Scientist: What surface does this minibinder cover on its target, short-chain enoyl-CoA hydratase? Here are the sequences.

Target: MGKLVKLVIKDKIAEVTIDNPPVNALNAQVIQELDETVEVIKGEEVGAVIITGAGEKAFVAGADISQFPSLNSDTGKKMVQTGQRVFDKIAALPIPVIGAIDGFALGGGCELALVCDIRIASEKARLGLPEVNLAIIPGYGGTQRLARLIGEGKAKELIFTADAVMAQEALQIGLVERVVPAGETVNAAREMAQKILSKGPLAIRKAKQAIDEGLKGSLRDGLDIEADLVGELFATEDLKEGATAFLKKRKPNYKGL

Starting binder: SEEERKREIYNIFNDLIKQAKELRKEAVELYEKGPTEELRQLIEFLEDMIALAKEMRDNEEASEKTKLSVILFVWWVILMIRGRVRR

In silico complex, binder last:
């Protein structure tokens, strides 16, 4: 149980709320509590994760820069690697992770949004990686995840200028998948999670795996991974249930087997 | 010293508030010439930043770490809006 990161698991949905007022700054304690939260989620029967920030002003913004003057090359690298490892754990969860972005997602906040599989932003959200204003770069994967998601040119433009994008522009360039009215991001994320949970859970897990692992190599390597995962699904009870339920015009009852 | 550091942080907030007020005035002038939803939102963000900065500047119980995090956030928002208002 964390003071700055709250976890509620209900109906196989894990809702993770970052609550570090006033702007949900991503400090060392938040990072540690996210790590602990991921470990709790792994030990529970969870089919989808929602990550959001408390309040309406920021998803996650600001950073604890108080220690920067005392860091050197080695300690600075270690600091960012600690955050990278935790963000990697979130990205590696074998279930969908939905970011509900109700306000500013700046710096590490934008990087946390990039870790999610799907981002639902409010119309008031602003996303950006403004670290060059401090003569540093995004250290929690922003240079890599942003470029891979929206292309190198737009990623370089945003990172070099330190500009943030409005929600509708974020949608247009592919930084977020959906835009909703202010205040509705968490409810929209819950609706999406419920829809996901109505599907075969093994199929959802393997679809995420096929996409995430398949994109690490060549197209041919990815297609081979996809075929292997499809083959594994043909051995499952849930595939039989899905086909049978369809033919009998009833709702499937998936067991994850 | 701790007292000197507190005064420096207080002064940084005052500078940010001044910058935000000047930028808000510029954004309002643009809005009056040609109202858009974007300009309306930018004005609202600046008003929110001014209020947040004043509250945090005057908060004697907030830690230095918290105040610096808010300073960074407000500064980043001002820079973002300046880029939109002046270009």
């Amino acid at each position: 149980m964390g003071k700055l990161v709250k976890l509620v698991i209900k109906d196989k949905i894990a809702e993770v709320t970052i609550d570090n007022p006033p702007v949900n700054a991503l400090n060392a304690q938040v990072i540690q509590e996210l790590d602990e939260t991921v470990e709790v989620i792994k030990g529970e029967e969870v089919g989808a994760v929602i990550i959001t920030g408390a309040g309406e002003k920021a998803f996650v913004a600001g950073a604890d820069i108080s220690q920067f003057p005392s860091l050197n090359s080695d300690t600075g690298k270690k600091m960012v690697q600690t955050g990278q490892r935790v963000f990697d754990k979130i990205a590696a969860l074998p279930i969908p992770v939905i970011g509900a972005i109700d306000g500013f997602a700046l710096g590490g906040g934008c990087e946390l949004a990039l870790v999610c599989d799907i981002r639902i932003a409010s119309e008031k959200a602003r996303l950006g990686l403004p670290e060059v204003n401090l003569a540093i770069i995004p250290g929690y994967g922003g240079t890599q995840r942003l470029a891979r998601l929206i292309g190198e040119g737009k990623a370089k433009e945003l990172i070099f200028t330190a500009d943030a994008v409005m929600a509708q522009e974020a949608l247009q360039i592919g930084l977020v998948e959906r835009v909703v009215p202010a205040g509705e991001t968490v409810n929209a994320a819950r609706e999406m999670a419920q829809k996901i949970l109505s599907k075969g859970p093994l199929a959802i897990r393997k679809a995420k795996q096929a996409i995430d692992e398949g994109l690490k190599g060549s197209l041919r390597d990815g297609l081979d991974i996809e075929a292997d995962l499809v083959g594994e699904l043909f051995a499952t009870e849930d595939l039989k249930e899905g086909a049978t339920a369809f033919l009998k015009k009833r709702k499937p009852n998936y067991k994850g087997l | 010293s701790e007292e000197e550091r507190k005064r420096e942080i207080y002064n940084i907030f005052n500078d940010l508030i001044k910058q935000a007020k000047e930028l808000r005035k510029e954004a309002v002038e643009l809005y009056e010439k040609g109202p858009t939803e974007e300009l309306r939102q930018l004005i609202e963000f600046l008003e929110d930043m001014i209020a947040l900065a004043k509250e945090m500047r005057d908060n004697e119980e907030a830690s230095e770490k918290t105040k610096l995090s808010v300073i960074l956030f407000v500064w980043w928002v001002i820079l973002m809006i300046r880029g939109r208002v002046r270009r």

Colleague: Its second and third helices cover a largely nonpolar patch around the target's P22, F104, L106 and L134, bordered by charged residues such as D64, K124 and R126. All structures here are computed, and each swap's effect is inferred from a predicted interface rather than measured.

Scientist: What do Q41Y in helix 2 and V77A in helix 3 do to the starting binder?

Colleague: They are expected to reduce affinity. Y41 gives up glutamine's hydrogen bond to the target's R126, bonding to E123 and leaning on K124 instead. A77 still meets the target's F104, but with less nonpolar surface. Either could be responsible.

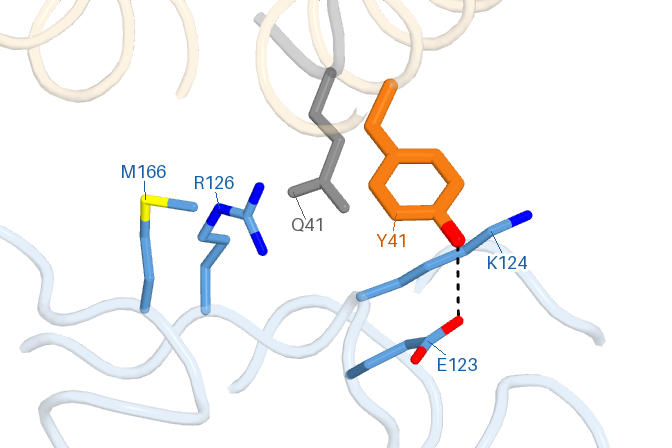
Q41Y near the target's E123, K124, R126 and M166, with the old side chain gray, the new one orange and target residues blue. The close-ups each come from a single predicted structure, whose polar contacts are dashed; only those that persist from model to model count as bonds in the text.

Scientist: And L52W in helix 2 with L72E in helix 3?

Colleague: The modelled interface deteriorates sharply, leaving no reliable placement for the binder. L52 normally rests on the target's P22, and L72 on G62, A63 and L134. Tryptophan may be too bulky, or glutamate's charge costly in those nonpolar surroundings.

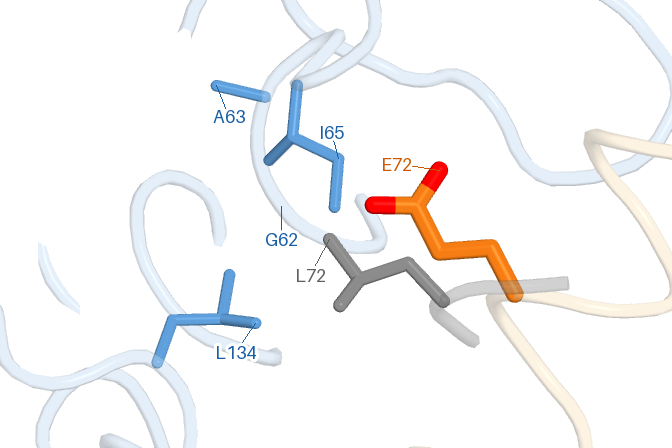
L72E beside the target's G62, A63, I65 and L134.

Scientist: What about L72M and R84K, both in helix 3?

Colleague: Predicted affinity hardly moves. M72 keeps the target's L134 and reaches I65, while the binder's W76 takes over G62 and A63. K84 loses arginine's salt bridge to the target's E169 and hydrogen bond to the A164 backbone. Those may be dispensable, or offset by the repacking. The starting design remains the current lead.

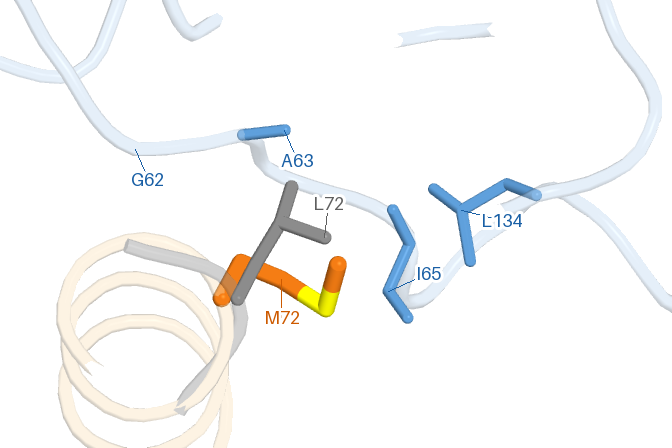
L72M among the target's G62, A63, I65 and L134.

Scientist: Suppose we combine L52Q and V77K?

Colleague: The modelled interaction gets far weaker, and the binder's position becomes uncertain. Both swaps replace greasy side chains, facing the target's P22 and F104, with polar ones that are probably costly to shield from water.

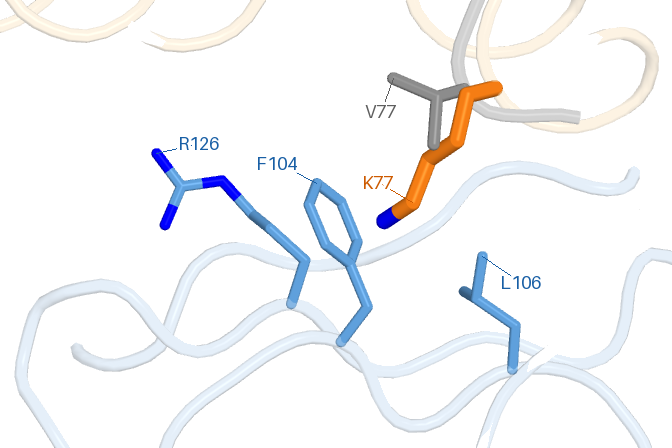
V77K, laid onto the earlier design's pose, with the target's F104, L106 and R126.

Scientist: How about F45W in helix 2 and V70P in helix 3?

Colleague: That pair is expected to reduce affinity severely, and yields no trustworthy complex. F45 normally lies against the target's F104 and R126, and V70 against P22. Proline lacks the backbone hydrogen a helix needs, making it a natural suspect, though the larger ring could also interfere.

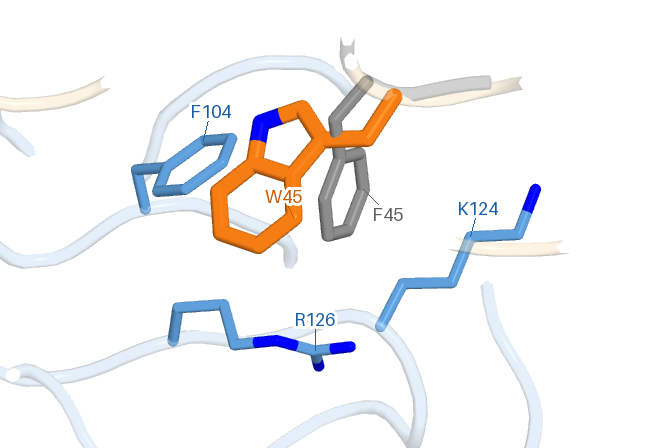
F45W, laid onto the earlier design's pose, with the target's F104, K124 and R126.

Scientist: What happens with M56Y in helix 2 and M80W in helix 3?

Colleague: The modelled interface improves. Y56 meets the target's P22, as methionine did. W80 keeps the contacts with F104, R126 and A164, and adds hydrogen bonds to D163 and the A164 backbone. Tryptophan offers a broad face plus a hydrogen-bond donor, which plausibly suits this partly polar spot, although neither swap appears alone. This variant becomes the current lead.

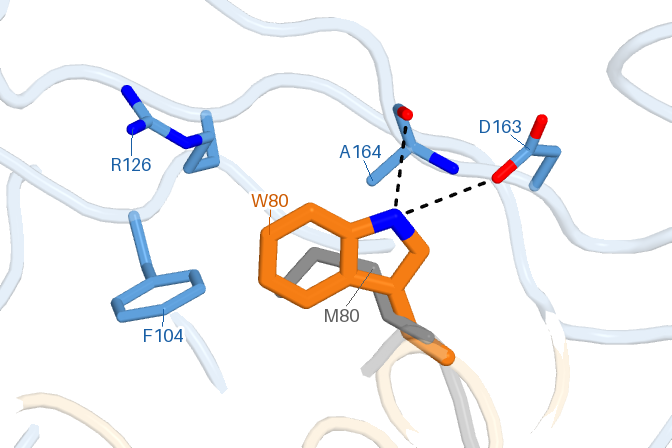
M80W with the target's F104, R126, D163 and A164.

Scientist: On that background, what do K65N and L72M do in helix 3?

Colleague: The modelled interaction is about as strong as before, so the current lead stays. Position 65 trades a salt bridge with the target's D64 for a hydrogen bond to S66. M72 again reaches I65 while holding L134, and the binder's S69 loses its hydrogen bond to the A63 backbone. This region seems to accept alternative contacts.

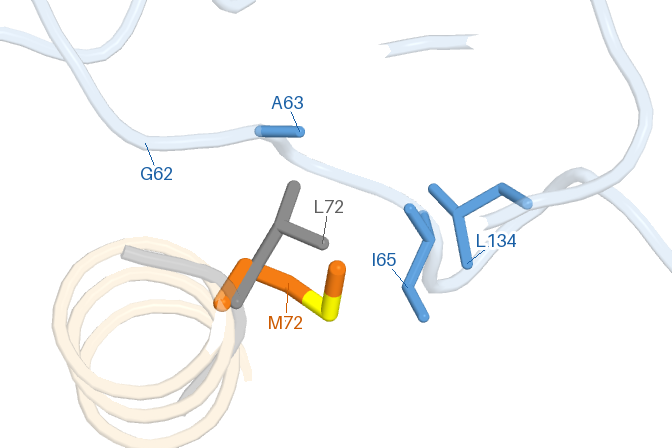
L72M near the target's G62, A63, I65 and L134.

Scientist: And S69F with F73V, along the same helix?

Colleague: Together they are expected to reduce affinity. F69 replaces that backbone hydrogen bond with packing against the target's A25, A63 and D64. The smaller V73 retains V23, A61 and F104 but no longer reaches L106, and the binder's W80 slips off F104. A new salt bridge from the binder's D48 to the target's K57 apparently cannot make up for the looser center.

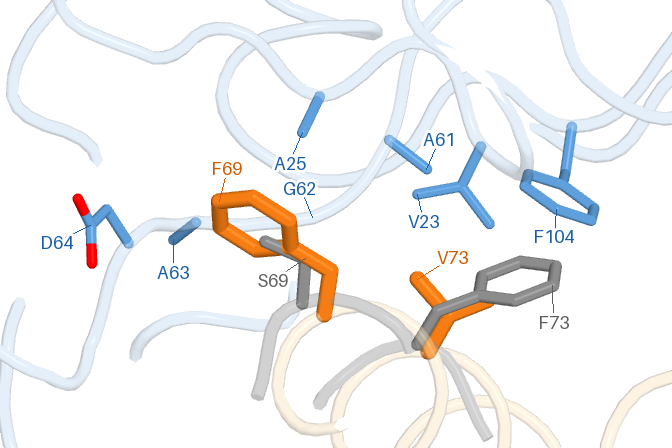
F73V and S69F with the target's V23, A25, A61, G62, A63, D64 and F104.

Scientist: What comes of V70F and W80A?

Colleague: The modelled interface deteriorates drastically, with no dependable binding arrangement. Alanine can supply neither W80's broad packing nor its side-chain hydrogen bonding around the target's D163 and A164. Phenylalanine may also crowd the target's P22, where valine fits.

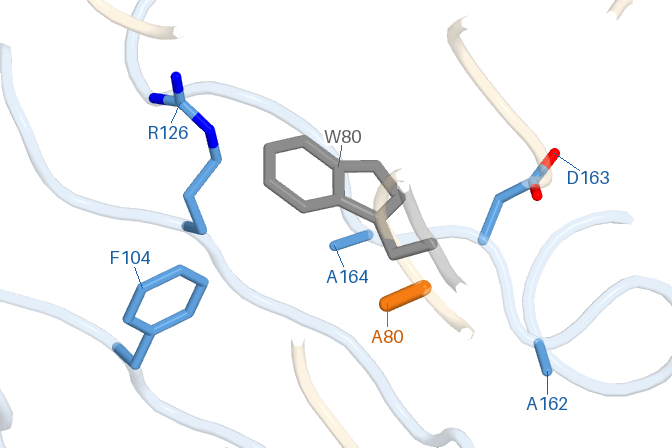
W80A with the target's F104, R126, A162, D163 and A164.

Scientist: How do K65T and V77M fare?

Colleague: The modelled interaction gets weaker. T65 touches the target's D64 but has no charge for the salt bridge. M77 extends beyond F104 to L106, while the binder's W80 loses F104. Since an earlier variant tolerates losing that bridge, I suspect the longer methionine disturbs its neighbor.

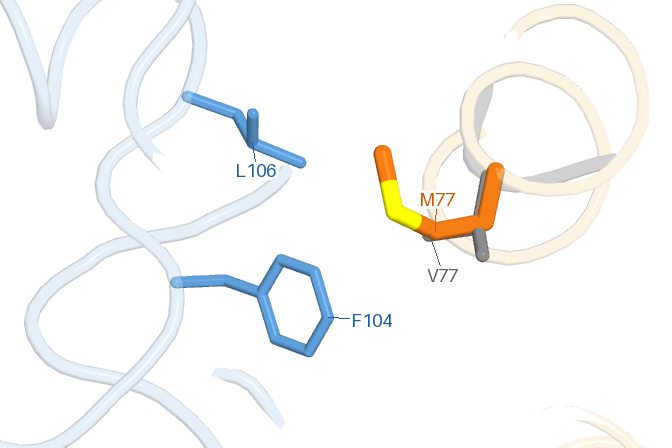
V77M against the target's F104 and L106.

Scientist: What about F45M with L79Y, in helix 3?

Colleague: Affinity is expected to fall. M45 keeps the target's F104 and R126, but Y79 only grazes N133, which leucine sits against. The binder's L72 also loses G62 and A63, and its W75 loses L134. Tyrosine may be unsettling that side of the helix, though methionine could contribute.

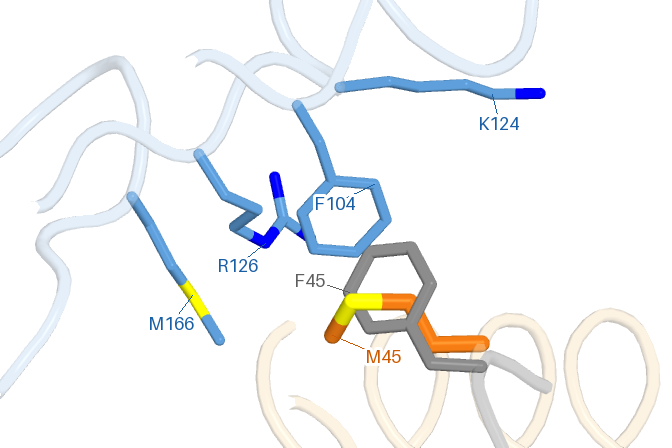
F45M near the target's F104, K124, R126 and M166.

Scientist: And L52V together with W76F, in helix 3?

Colleague: Here the modelled interface deteriorates. V52 still touches the target's P22. F76 keeps P130 but loses L106, meeting N133 and L134 instead. Both side chains shrink, so they may fill their spaces less completely.

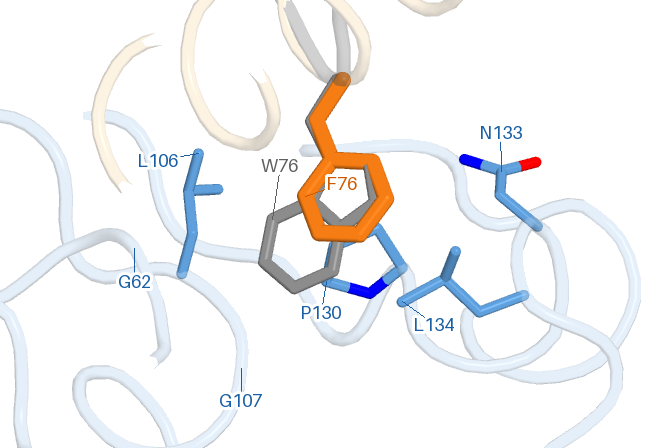
W76F with the target's G62, L106, G107, P130, N133 and L134.

Scientist: What do S69Y and V77W give?

Colleague: A much weaker modelled interaction, with no credible docking. Large rings replace a small serine by the target's A63 and a compact valine against F104. Crowding is a reasonable guess, but I cannot say at which site.

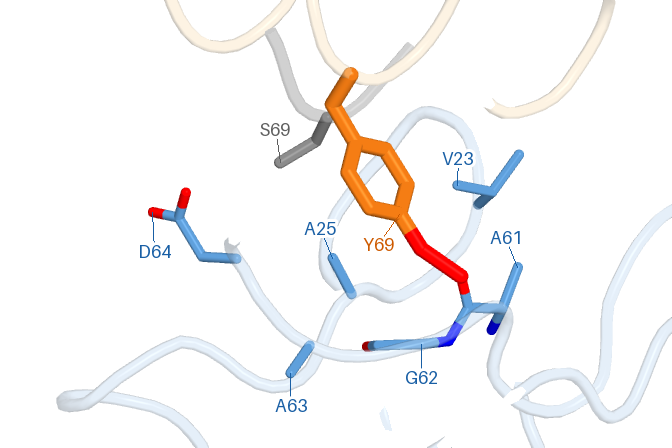
S69Y with the target's V23, A25, A61, G62, A63 and D64.

Scientist: How about E2K, in helix 1, with F45D?

Colleague: This pair is expected to enhance affinity and becomes the current lead. Position 2 makes no lasting target contact either way. D45 still touches the target's F104 and now forms a salt bridge with R126, which loses its hydrogen bond to the binder's Q41. The binder's Q41 and L42 settle against M166, D48 pairs with K57, and L68 eases away from S66. Matching arginine's positive charge is the likely benefit, though an indirect effect of E2K remains possible.

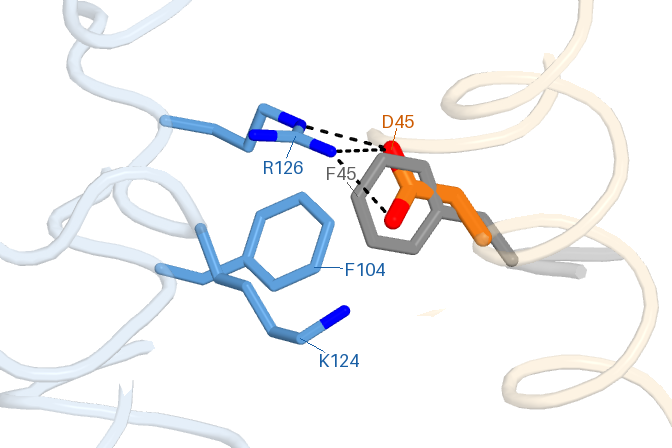
F45D with the target's F104, K124 and R126.

Scientist: What follows from L68F and L72I in helix 3?

Colleague: The modelled interface is essentially unchanged, so neither is kept. Position 68 only brushes the target, at S66 before and A63 after. I72 moves from A63 and L134 to I65, while the binder's W76 picks up G62 and L134, perhaps compensating.

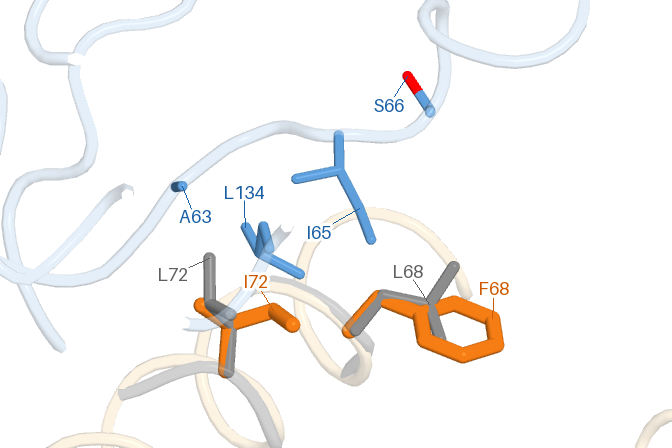
L72I and L68F near the target's A63, I65, S66 and L134.

Scientist: And Q41M with R82M, in helix 3?

Colleague: Expected affinity stays about level, and the current lead stands. Methionine lies against the target's M166 just as glutamine does, and position 82 has no persistent target contact with either side chain.

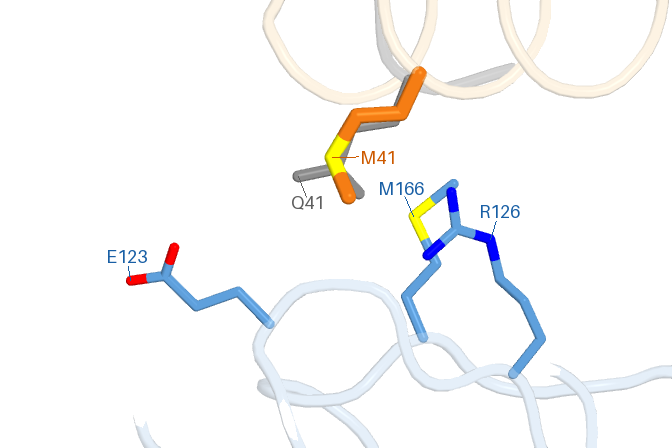
Q41M with the target's E123, R126 and M166.

Scientist: Which design comes out best overall?

Colleague: The one carrying E2K, F45D, M56Y and M80W. Its interface is predicted with confidence, and its modelled interaction is far stronger than the starting binder's.

Final binder: SKEERKREIYNIFNDLIKQAKELRKEAVELYEKGPTEELRQLIEDLEDMIALAKEYRDNEEASEKTKLSVILFVWWVILWIRGRVRR

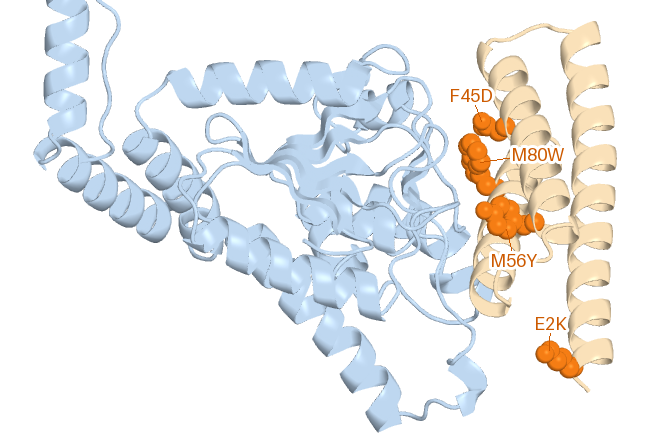
The whole final complex, with the target pale blue, the binder pale orange and side chains that differ from the start as orange spheres.

Scientist: So what does this target want from a binder?

Colleague: The predictions favor a nonpolar center on helix 3: large aromatics at 73 and 76 reaching the target's L106, a compact valine at 77 against F104, and tryptophan at 80 hydrogen-bonding to D163 and A164. The binder's L52, Y56 and V70 cover the target's P22, while W75 and L79 meet N133. At the rim they favor complementary charge, particularly aspartate at 45 facing the target's R126. Position 72 accepts leucine, methionine or isoleucine, and 68 and 82 look permissive.

Because the swaps come in pairs, the cautions are inferences. The predictions argue against charge at 72 or 77, proline within helix 3, large rings at 69, 70 or 77, and shrinking the aromatics at 73, 76 or 80.